User: The target is macrophage mannose receptor 1-like protein from Percomorphaceae.

Target sequence: MMCPEGWEVFQGRCYSFVNEDMTWPQAQSNCAMMDSMLVSVHSAQEYGFLQQLTSNNGNQNAWLGGFYLQDQWLWIDGSWFYNNSWGSESPDSSNPCLLLNTYVAWSNSPCNVGGFASICVKNSNVRKSIFVFA

Starting nanobody, numbered sequentially like the target: QVQLQESGGGLVQPGGSLRLSCSASGSISFLYIMGWYRQALGKQRELVANIMYGGNTNYIDSVKGRFTISRDNAKNMVYLQMNSLKPEDTAVYFCNAKALNFSEGLTLDDYWGQGTQVTVSS

Backbone model:
């Protein structure tokens, strides 16, 4: 599997750590401009990798592709969101955007706080695998 | 405020094709769902197709296999490729976008275009 220069590979996906403080919508827009998305986490192994990536870039937190809308947590890539091997999050319309934390389970924040780095993800090919129908 | 502008409508013979485009401009937030609705003369507006930011699509049964919705997230564009058009597809087609509003918590705001006429006749 080949990833673009400067992107890290893990289990067939390519990740870019964006070490620039942004709001959640700014971070997602930035990922979209790189033909990617804020990361949606599918396993505990992936979360551990992302924690290490974040730590290696000198951060404790980073925006993830999770958000709380209409009484449920959602991943931006449309995959199933469930509490798997991370801690529980209190549903809260005031804190509806998801953060990675390098030491514990994820946390959440108001989406318009501009103080966090972010992680973009795309598949290792250029088809934008998030298009499941055309 | 988000403004939606449709293009690509017109007159076409049965069996023909058209491609609708919709661009979003203005103070754009995250456009979580984009889609197309249509309203035939004397009828209620109905969903035709929508597409989530992540790429999941929904279609009404009458257009499945003939219409394809797609979007470009970087450009905030949505498209409807309409093939094998039938007289029953004649309607004004409206672009719709549901944007996340980050002002107080997280809610959805609904935006509509002005519509573009599609006419399928022999």
């Amino acid at each position: 599997m080949m990833c673009p220069e400067g992107w890290e590979v893990f289990q067939g996906r390519c990740y870019s750590f964006v070490n620039e403080d942004m709001t959640w919508p700014q971070a997602q827009s930035n990922c979209a401009m790189m033909d990617s998305m804020l990361v949606s986490v599918h396993s505990a192994q992936e979360y551990g990798f992302l924690q290490q990536l974040t730590s290696n870039n000198g951060n404790q937190n980073a925006w993830l592709g999770g958000f709380y809308l209409q009484d449920q947590w959602l991943w931006i890539d449309g995959s199933w969101f469930y509490n798997n091997s991370w801690g529980s999050e209190s549903p809260d319309s005031s804190n509806p955007c998801l953060l990675l934390n390098t030491y514990v389970a994820w946390s959440n924040s108001p989406c318009n706080v501009g103080g966090f780095a972010s992680i973009c993800v795309k598949n290792s090919n250029v088809r934008k695998s998030i298009f499941v129908f055309a | 405020q988000v403004q939606l502008q449709e293009s690509g409508g017109g007159l076409v013979q049965p069996g023909g094709s058209l491609r609708l485009s919709c661009s979003a401009s203005g103070s754009i937030s995250f456009l979580y769902i984009m889609g197309w609705y249509r309203q035939a003369l004397g009828k209620q507006r109905e969903l035709v197709a929508n597409i989530m930011y992540g790429g999941n699509t929904n279609y009404i049964d009458s257009v499945k296999g003939r219409f394809t919705i797609s979007r470009d997230n970087a450009k905030n564009m949505v498209y409807l490729q309409m093939n094998s058009l039938k007289p029953e597809d004649t309607a004004v087609y409206f672009c719709n976008a549901k944007a996340l509003n980050f002002s107080e918590g997280l809610t959805l705001d609904d935006y509509w275009g002005q519509g573009t006429q599609v006419t399928v006749s022999s």

Reply: All structures and binding outcomes here come from computation rather than measurement.

User: Is G55N an upgrade over the starting design for binding?

Reply: No, it's predicted to be a sideways move. Neither glycine nor asparagine at this CDR2 position makes lasting contact with the target. The binder's Tyr32 picks up the target's Ile76, with no evident benefit. The starting design remains the reference.

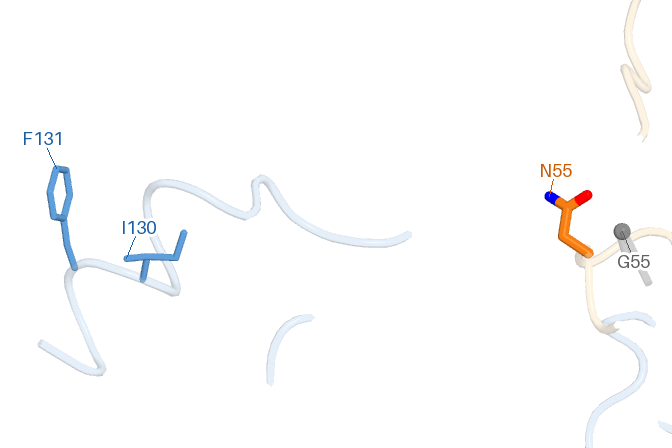
G55N near the target's Ile130 and Phe131, with the old side chain gray, the new one orange and target residues blue. The close-ups each come from a single predicted structure, whose polar contacts are dashed; only those that persist from model to model count as bonds in the text.

User: What is the net effect on binding of M52H with N56R?

Reply: A predicted net gain. In CDR2, Met52 has no stable contact and Asn56 only grazes the target's Gly78. His52 and Arg56 both settle against that loop glycine, and Arg56 hydrogen-bonds to its backbone. The binder also repositions: its Tyr32 gains the target's Ile76 and a hydrogen bond to the Trp75 backbone, while its Leu100 reaches the target's Trp24. Glycine leaves the backbone accessible, which may suit these polar side chains, though their contributions can't be separated. This pair becomes the reference.

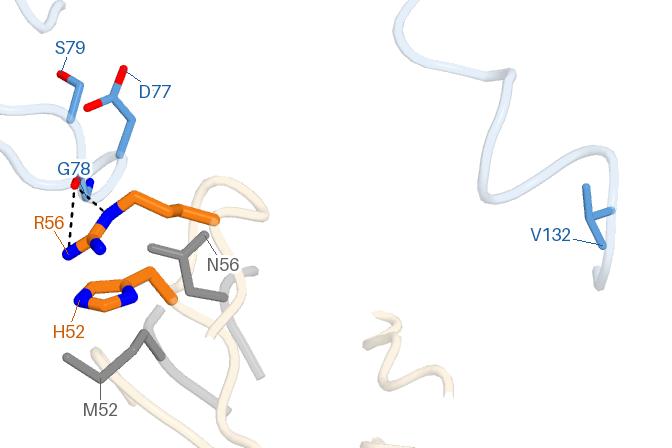
N56R and M52H beside the target's Asp77, Gly78 and Ser79.

User: Y32R: keep or toss, binding-wise?

Reply: Toss; predicted binding worsens. Tyr32 in CDR1 lies against the target's Phe67 and Ile76 and hydrogen-bonds to the Trp75 backbone. Arginine retains only Phe67, and the binder moves. A flexible, charged side chain is probably a poor substitute for a ring on this hydrophobic patch.

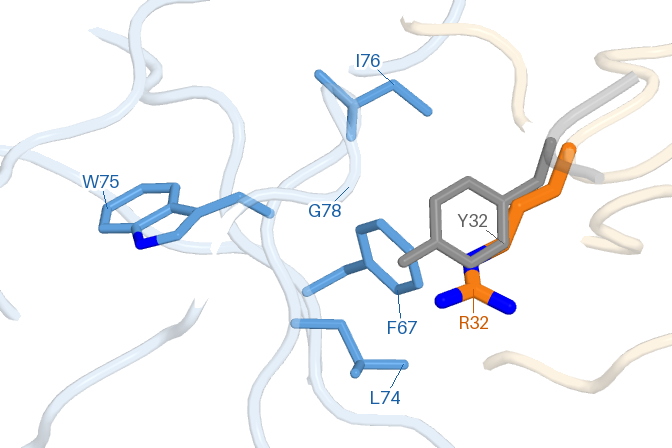
Y32R with the target's Phe67, Trp75 and Ile76.

User: Would Y53N plus L100Q strengthen the binder's grip?

Reply: No, the modelled grip is far weaker, so the reference stands. In the reference, Tyr53 in CDR2 rests on the target's Met37, and Leu100 in CDR3 meets the target's Trp24 and Phe67. The variant can't be placed reliably, so its contacts are unknown. Putting polar amides against these greasy partners plausibly hurts, but either mutation could be responsible.

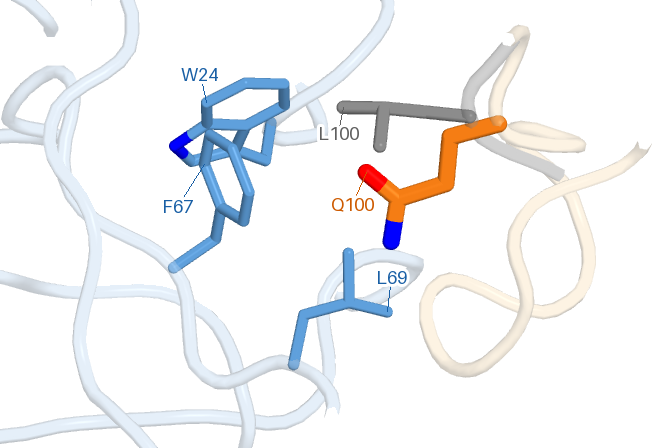
L100Q laid onto the reference's pose, with the target's Trp24, Phe67 and Leu69.

User: Is Y53R with F102L an upgrade over the reference?

Reply: No, it's a large predicted downgrade. Arg53 keeps the tyrosine's contact with the target's Met37. In CDR3, however, Phe102 sits against the target's Trp24, Pro25 and Cys111, with a backbone hydrogen bond to Asn112, whereas Leu102 touches only Gln28. The binder reorients. Its Tyr32 and Arg56 find the target's Gly78 and Trp80 respectively, but Arg56 loses its hydrogen bond and Leu100 leaves the target's Trp24. The missing aromatic ring is the likelier cause, though it isn't tested alone.

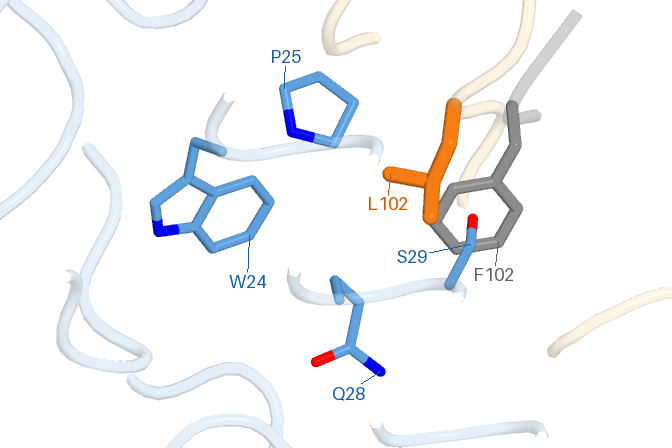
F102L with the old binder laid onto the new pose, beside the target's Trp24, Pro25 and Gln28.

User: What is the net effect of F30N and Y32M?

Reply: A net loss in computed binding, so neither carries forward. Phe30 in CDR1 leans on the target's Gln28 and Ile76, while Asn30 merely brushes Pro25 and Gln28. Met32, like arginine before it, holds the target's Phe67 but gives up Ile76 and the Trp75 hydrogen bond. The binder sits differently, and losing both rings probably leaves this surface less well covered.

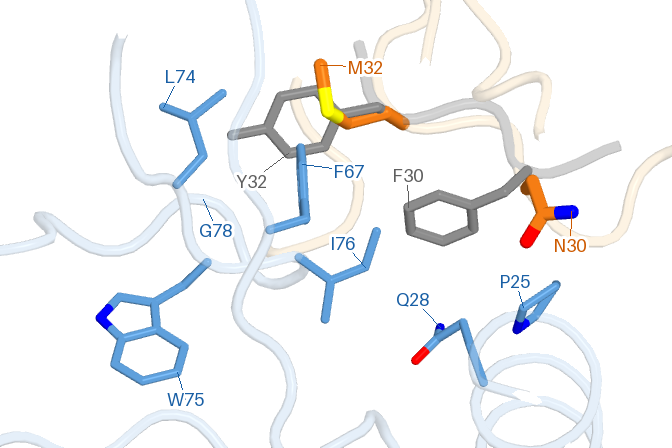
Y32M and F30N with the target's Pro25, Gln28, Phe67 and Ile76.

User: Y32A with L100Y: keep or toss?

Reply: Toss; predicted binding worsens sharply. Both original side chains touch the target's Phe67, with Tyr32 also reaching Ile76 and Trp75, and Leu100 reaching Trp24. No dependable binding arrangement emerges for the variant. Alanine may leave a gap and tyrosine may crowd the target's aromatic rings, but their effects can't be told apart.

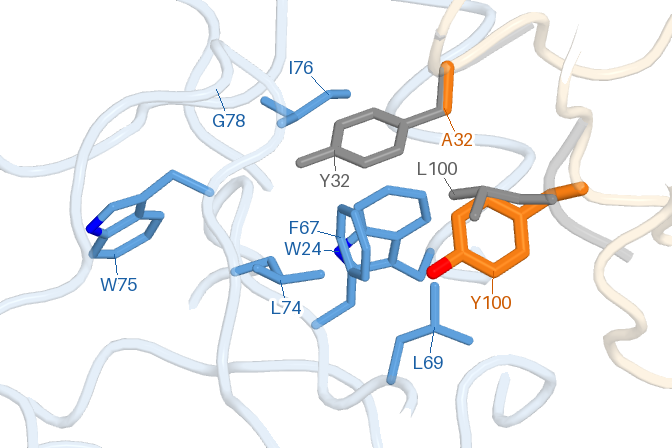
L100Y and Y32A laid onto the reference's pose, with the target's Trp24, Phe67 and Ile76.

User: Would F30L together with Y53R strengthen the grip?

Reply: Yes, it strengthens predicted binding and becomes the reference. Leu30 keeps the phenylalanine's contact with the target's Gln28 and trades Ile76 for Pro25, while Arg53 stays on the target's Met37. The binder's Ser29 now nestles against the target's own Ser29, hydrogen-bonding to it and, through its backbone, to Gln28. The binder's Tyr32 loses its bond to the target's Trp75.

A smaller side chain at position 30 may let CDR1 fit this helix better, though neither mutation earns the credit alone. Arg53 is evidently tolerated here, which adds to the suspicion on F102L earlier.

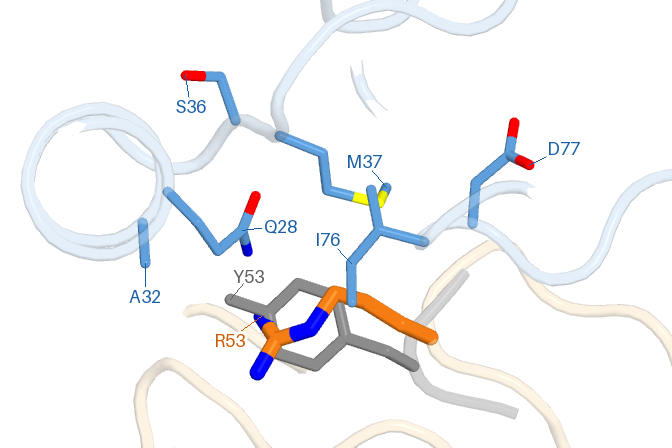
Y53R with the target's Gln28, Met37, Ile76 and Asp77.

User: Is S29L with R56W an upgrade?

Reply: No, it's a steep downgrade in the predictions. Leu29 loses the serine's hold on the target's Gln28 and Ser29. Arg56, which bonds to the target's Gly78 backbone and now lies against Trp80, gives way to a tryptophan that bonds to the Asp77 backbone and touches Gly78 and Ser79. The binder's Tyr32 regains the target's Trp75 but drops Leu74. The new contacts apparently can't make up for the old, and blame may lie with either mutation.

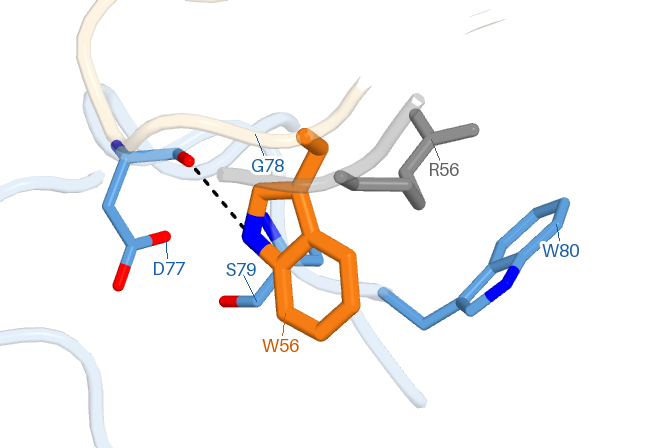
R56W with the target's Asp77, Gly78, Ser79 and Trp80.

User: What is the net effect of R56N alone?

Reply: A predicted net loss, so Arg56 stays. Asparagine preserves the hydrogen bond to the target's Gly78 backbone but no longer reaches Trp80. Arginine's long, positively charged side chain pairs well with aromatic rings, so that contact probably matters. Trp56 lacks it too.

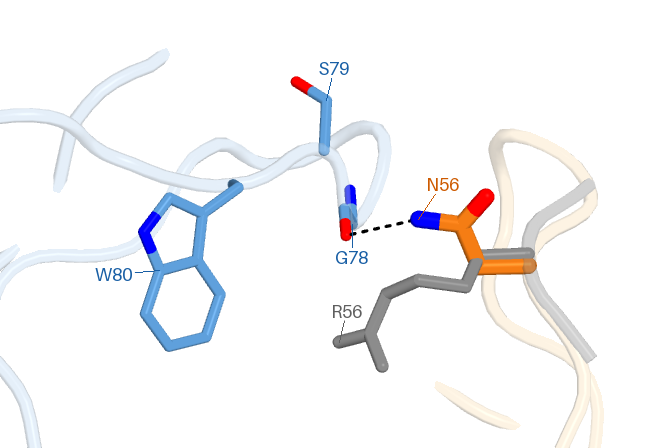
R56N beside the target's Gly78, Ser79 and Trp80.

User: R53I with T107N: keep or toss?

Reply: Toss; modelled binding worsens. Ile53 keeps the arginine's contact with the target's Met37 and adds Ile76. In CDR3, threonine and asparagine at 107 both just skim the target's Leu69. Elsewhere, the binder's Ser29 loses its backbone bond to the target's Gln28 and its close fit against the target's Ser29, and the binder's Tyr32 leaves the target's Leu74. Those CDR1 losses may outweigh the extra hydrophobic contact.

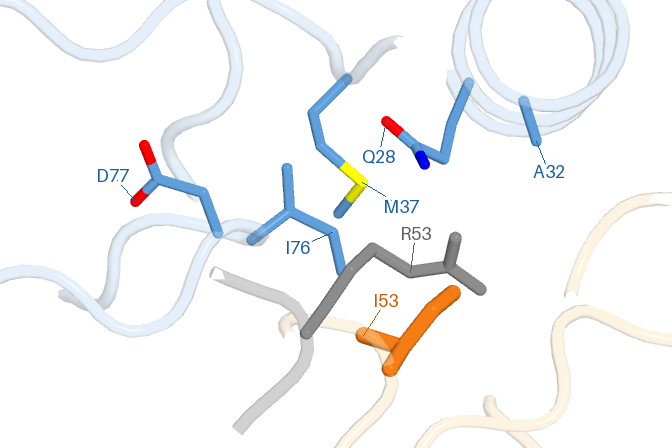
R53I with the target's Gln28, Met37 and Ile76.

User: Would Y32R plus L106F strengthen the grip?

Reply: No, the predicted grip weakens greatly, and the pair is dropped. In the reference, Tyr32 covers the target's Phe67, Leu74 and Ile76, and Leu106 in CDR3 fits against the target's Phe67, Leu69 and Pro96. The variant's position on the target is too uncertain to describe. Y32R is already unfavorable alone in an earlier reference; the bulkier Phe106 may add crowding, but that is unproven.

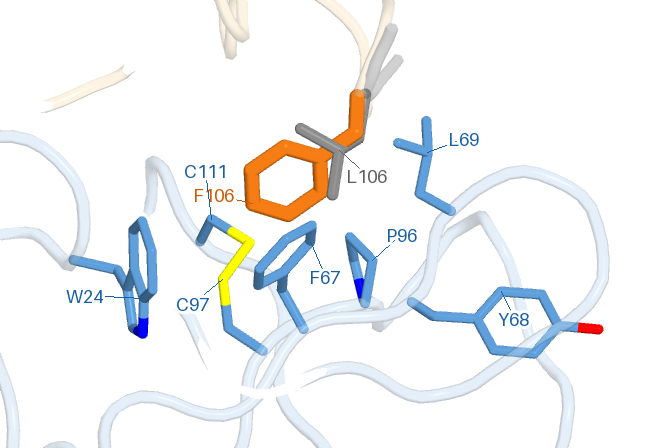
L106F with the target's Phe67, Leu69 and Pro96.

User: Is L108S an upgrade over the reference?

Reply: Yes, it's a predicted upgrade and the new reference. Serine at this CDR3 position touches the target's Leu69, just as leucine does. The binder's Tyr32 moves from the target's Leu74 and Ile76 onto Leu69. The smaller side chain may make room for that ring, although the contacts don't clearly explain the gain.

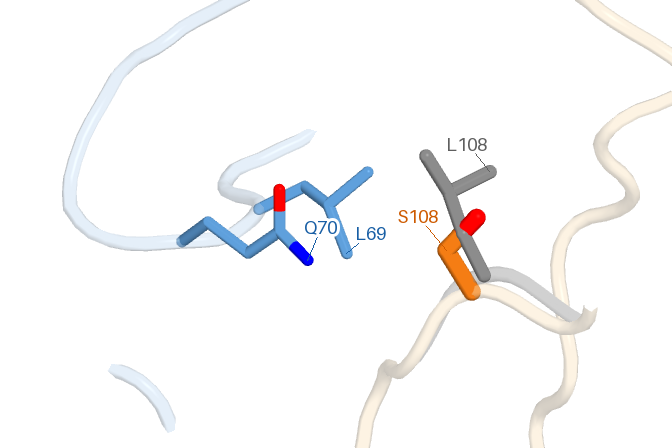
L108S beside the target's Leu69 and Gln70.

User: What is the net effect of G55D?

Reply: Essentially no net effect is predicted, so the reference keeps Gly55. Glycine and aspartate both make only glancing contact with the target's Asp77. As with asparagine earlier, this position seems too peripheral to matter much, even with like charges nearby.

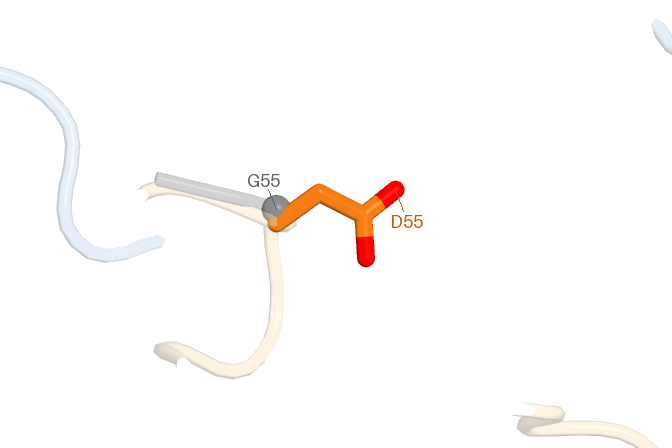
G55D, with no target residue close enough to be drawn.

User: L100M with T107F: keep or toss?

Reply: Toss; computed binding worsens. Met100 meets the target's Trp24 and Phe67 as leucine does, and Phe107 hardly engages the target's Leu69, much like threonine. The contacts don't account for the loss. Branched leucine may fit better than flexible methionine, or the added ring may bring bulk without benefit.

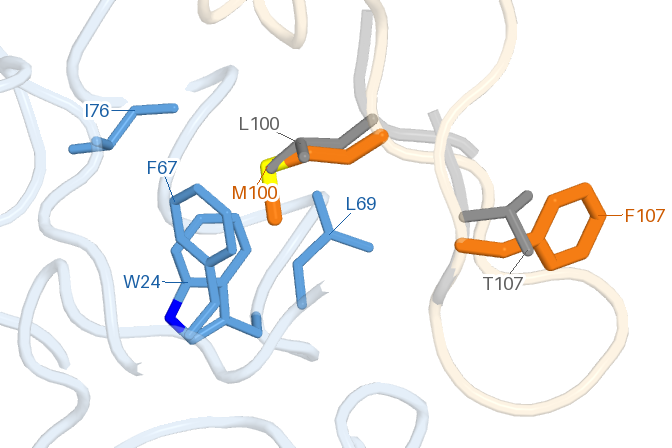
L100M and T107F with the target's Trp24, Phe67 and Leu69.

User: Which design is best overall, and what does this target want from a binder?

Reply: The best carries F30L, M52H, Y53R, N56R and L108S. It is predicted to bind far better than the start, with a confidently modelled interface.

Final sequence: QVQLQESGGGLVQPGGSLRLSCSASGSISLLYIMGWYRQALGKQRELVANIHRGGRTNYIDSVKGRFTISRDNAKNMVYLQMNSLKPEDTAVYFCNAKALNFSEGLTSDDYWGQGTQVTVSS

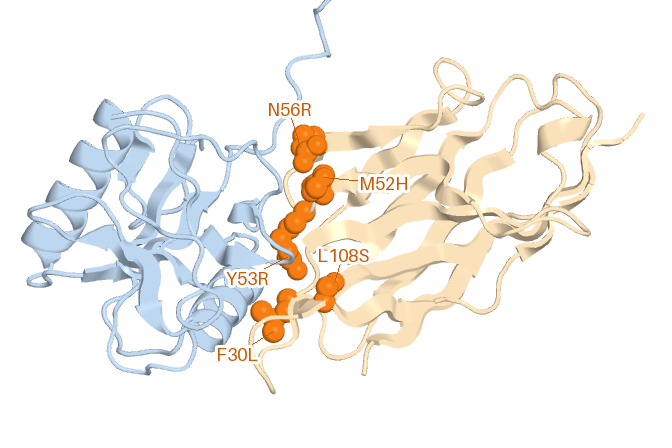
The final complex, with the target pale blue, the binder pale orange and side chains that differ from the start as orange spheres.

The predictions favor a hydrophobic CDR3: Leu100 against the target's Trp24 and Phe67, aromatic Phe102 against Trp24, Pro25 and Cys111, and Leu106 against Phe67 and Pro96. Beside the target's Leu69, they prefer a small serine at 108 and retain the Tyr32 ring from CDR1.

Along the target's helix, they favor a small hydrogen-bonding Ser29 facing the target's Gln28 and Ser29, with Leu30 against Pro25 and Gln28. In CDR2, His52 rests on the target's Gly78, Arg53 lies along Met37, and the Gly54 backbone bonds to the Asp77 backbone. Position 56 suits arginine, which both bonds to the target's Gly78 and reaches Trp80. Position 55 appears indifferent to the changes tried.

The clearest things to avoid are arginine at 32 and shortening Arg56 to asparagine. Replacing Ser29, Leu100, Phe102 or Leu106 also looks risky, though that evidence comes only from paired mutations. The predictions reward hydrophobic side chains that fit the target's aromatic patch, flanked by polar contacts, rather than added bulk or greasiness in itself.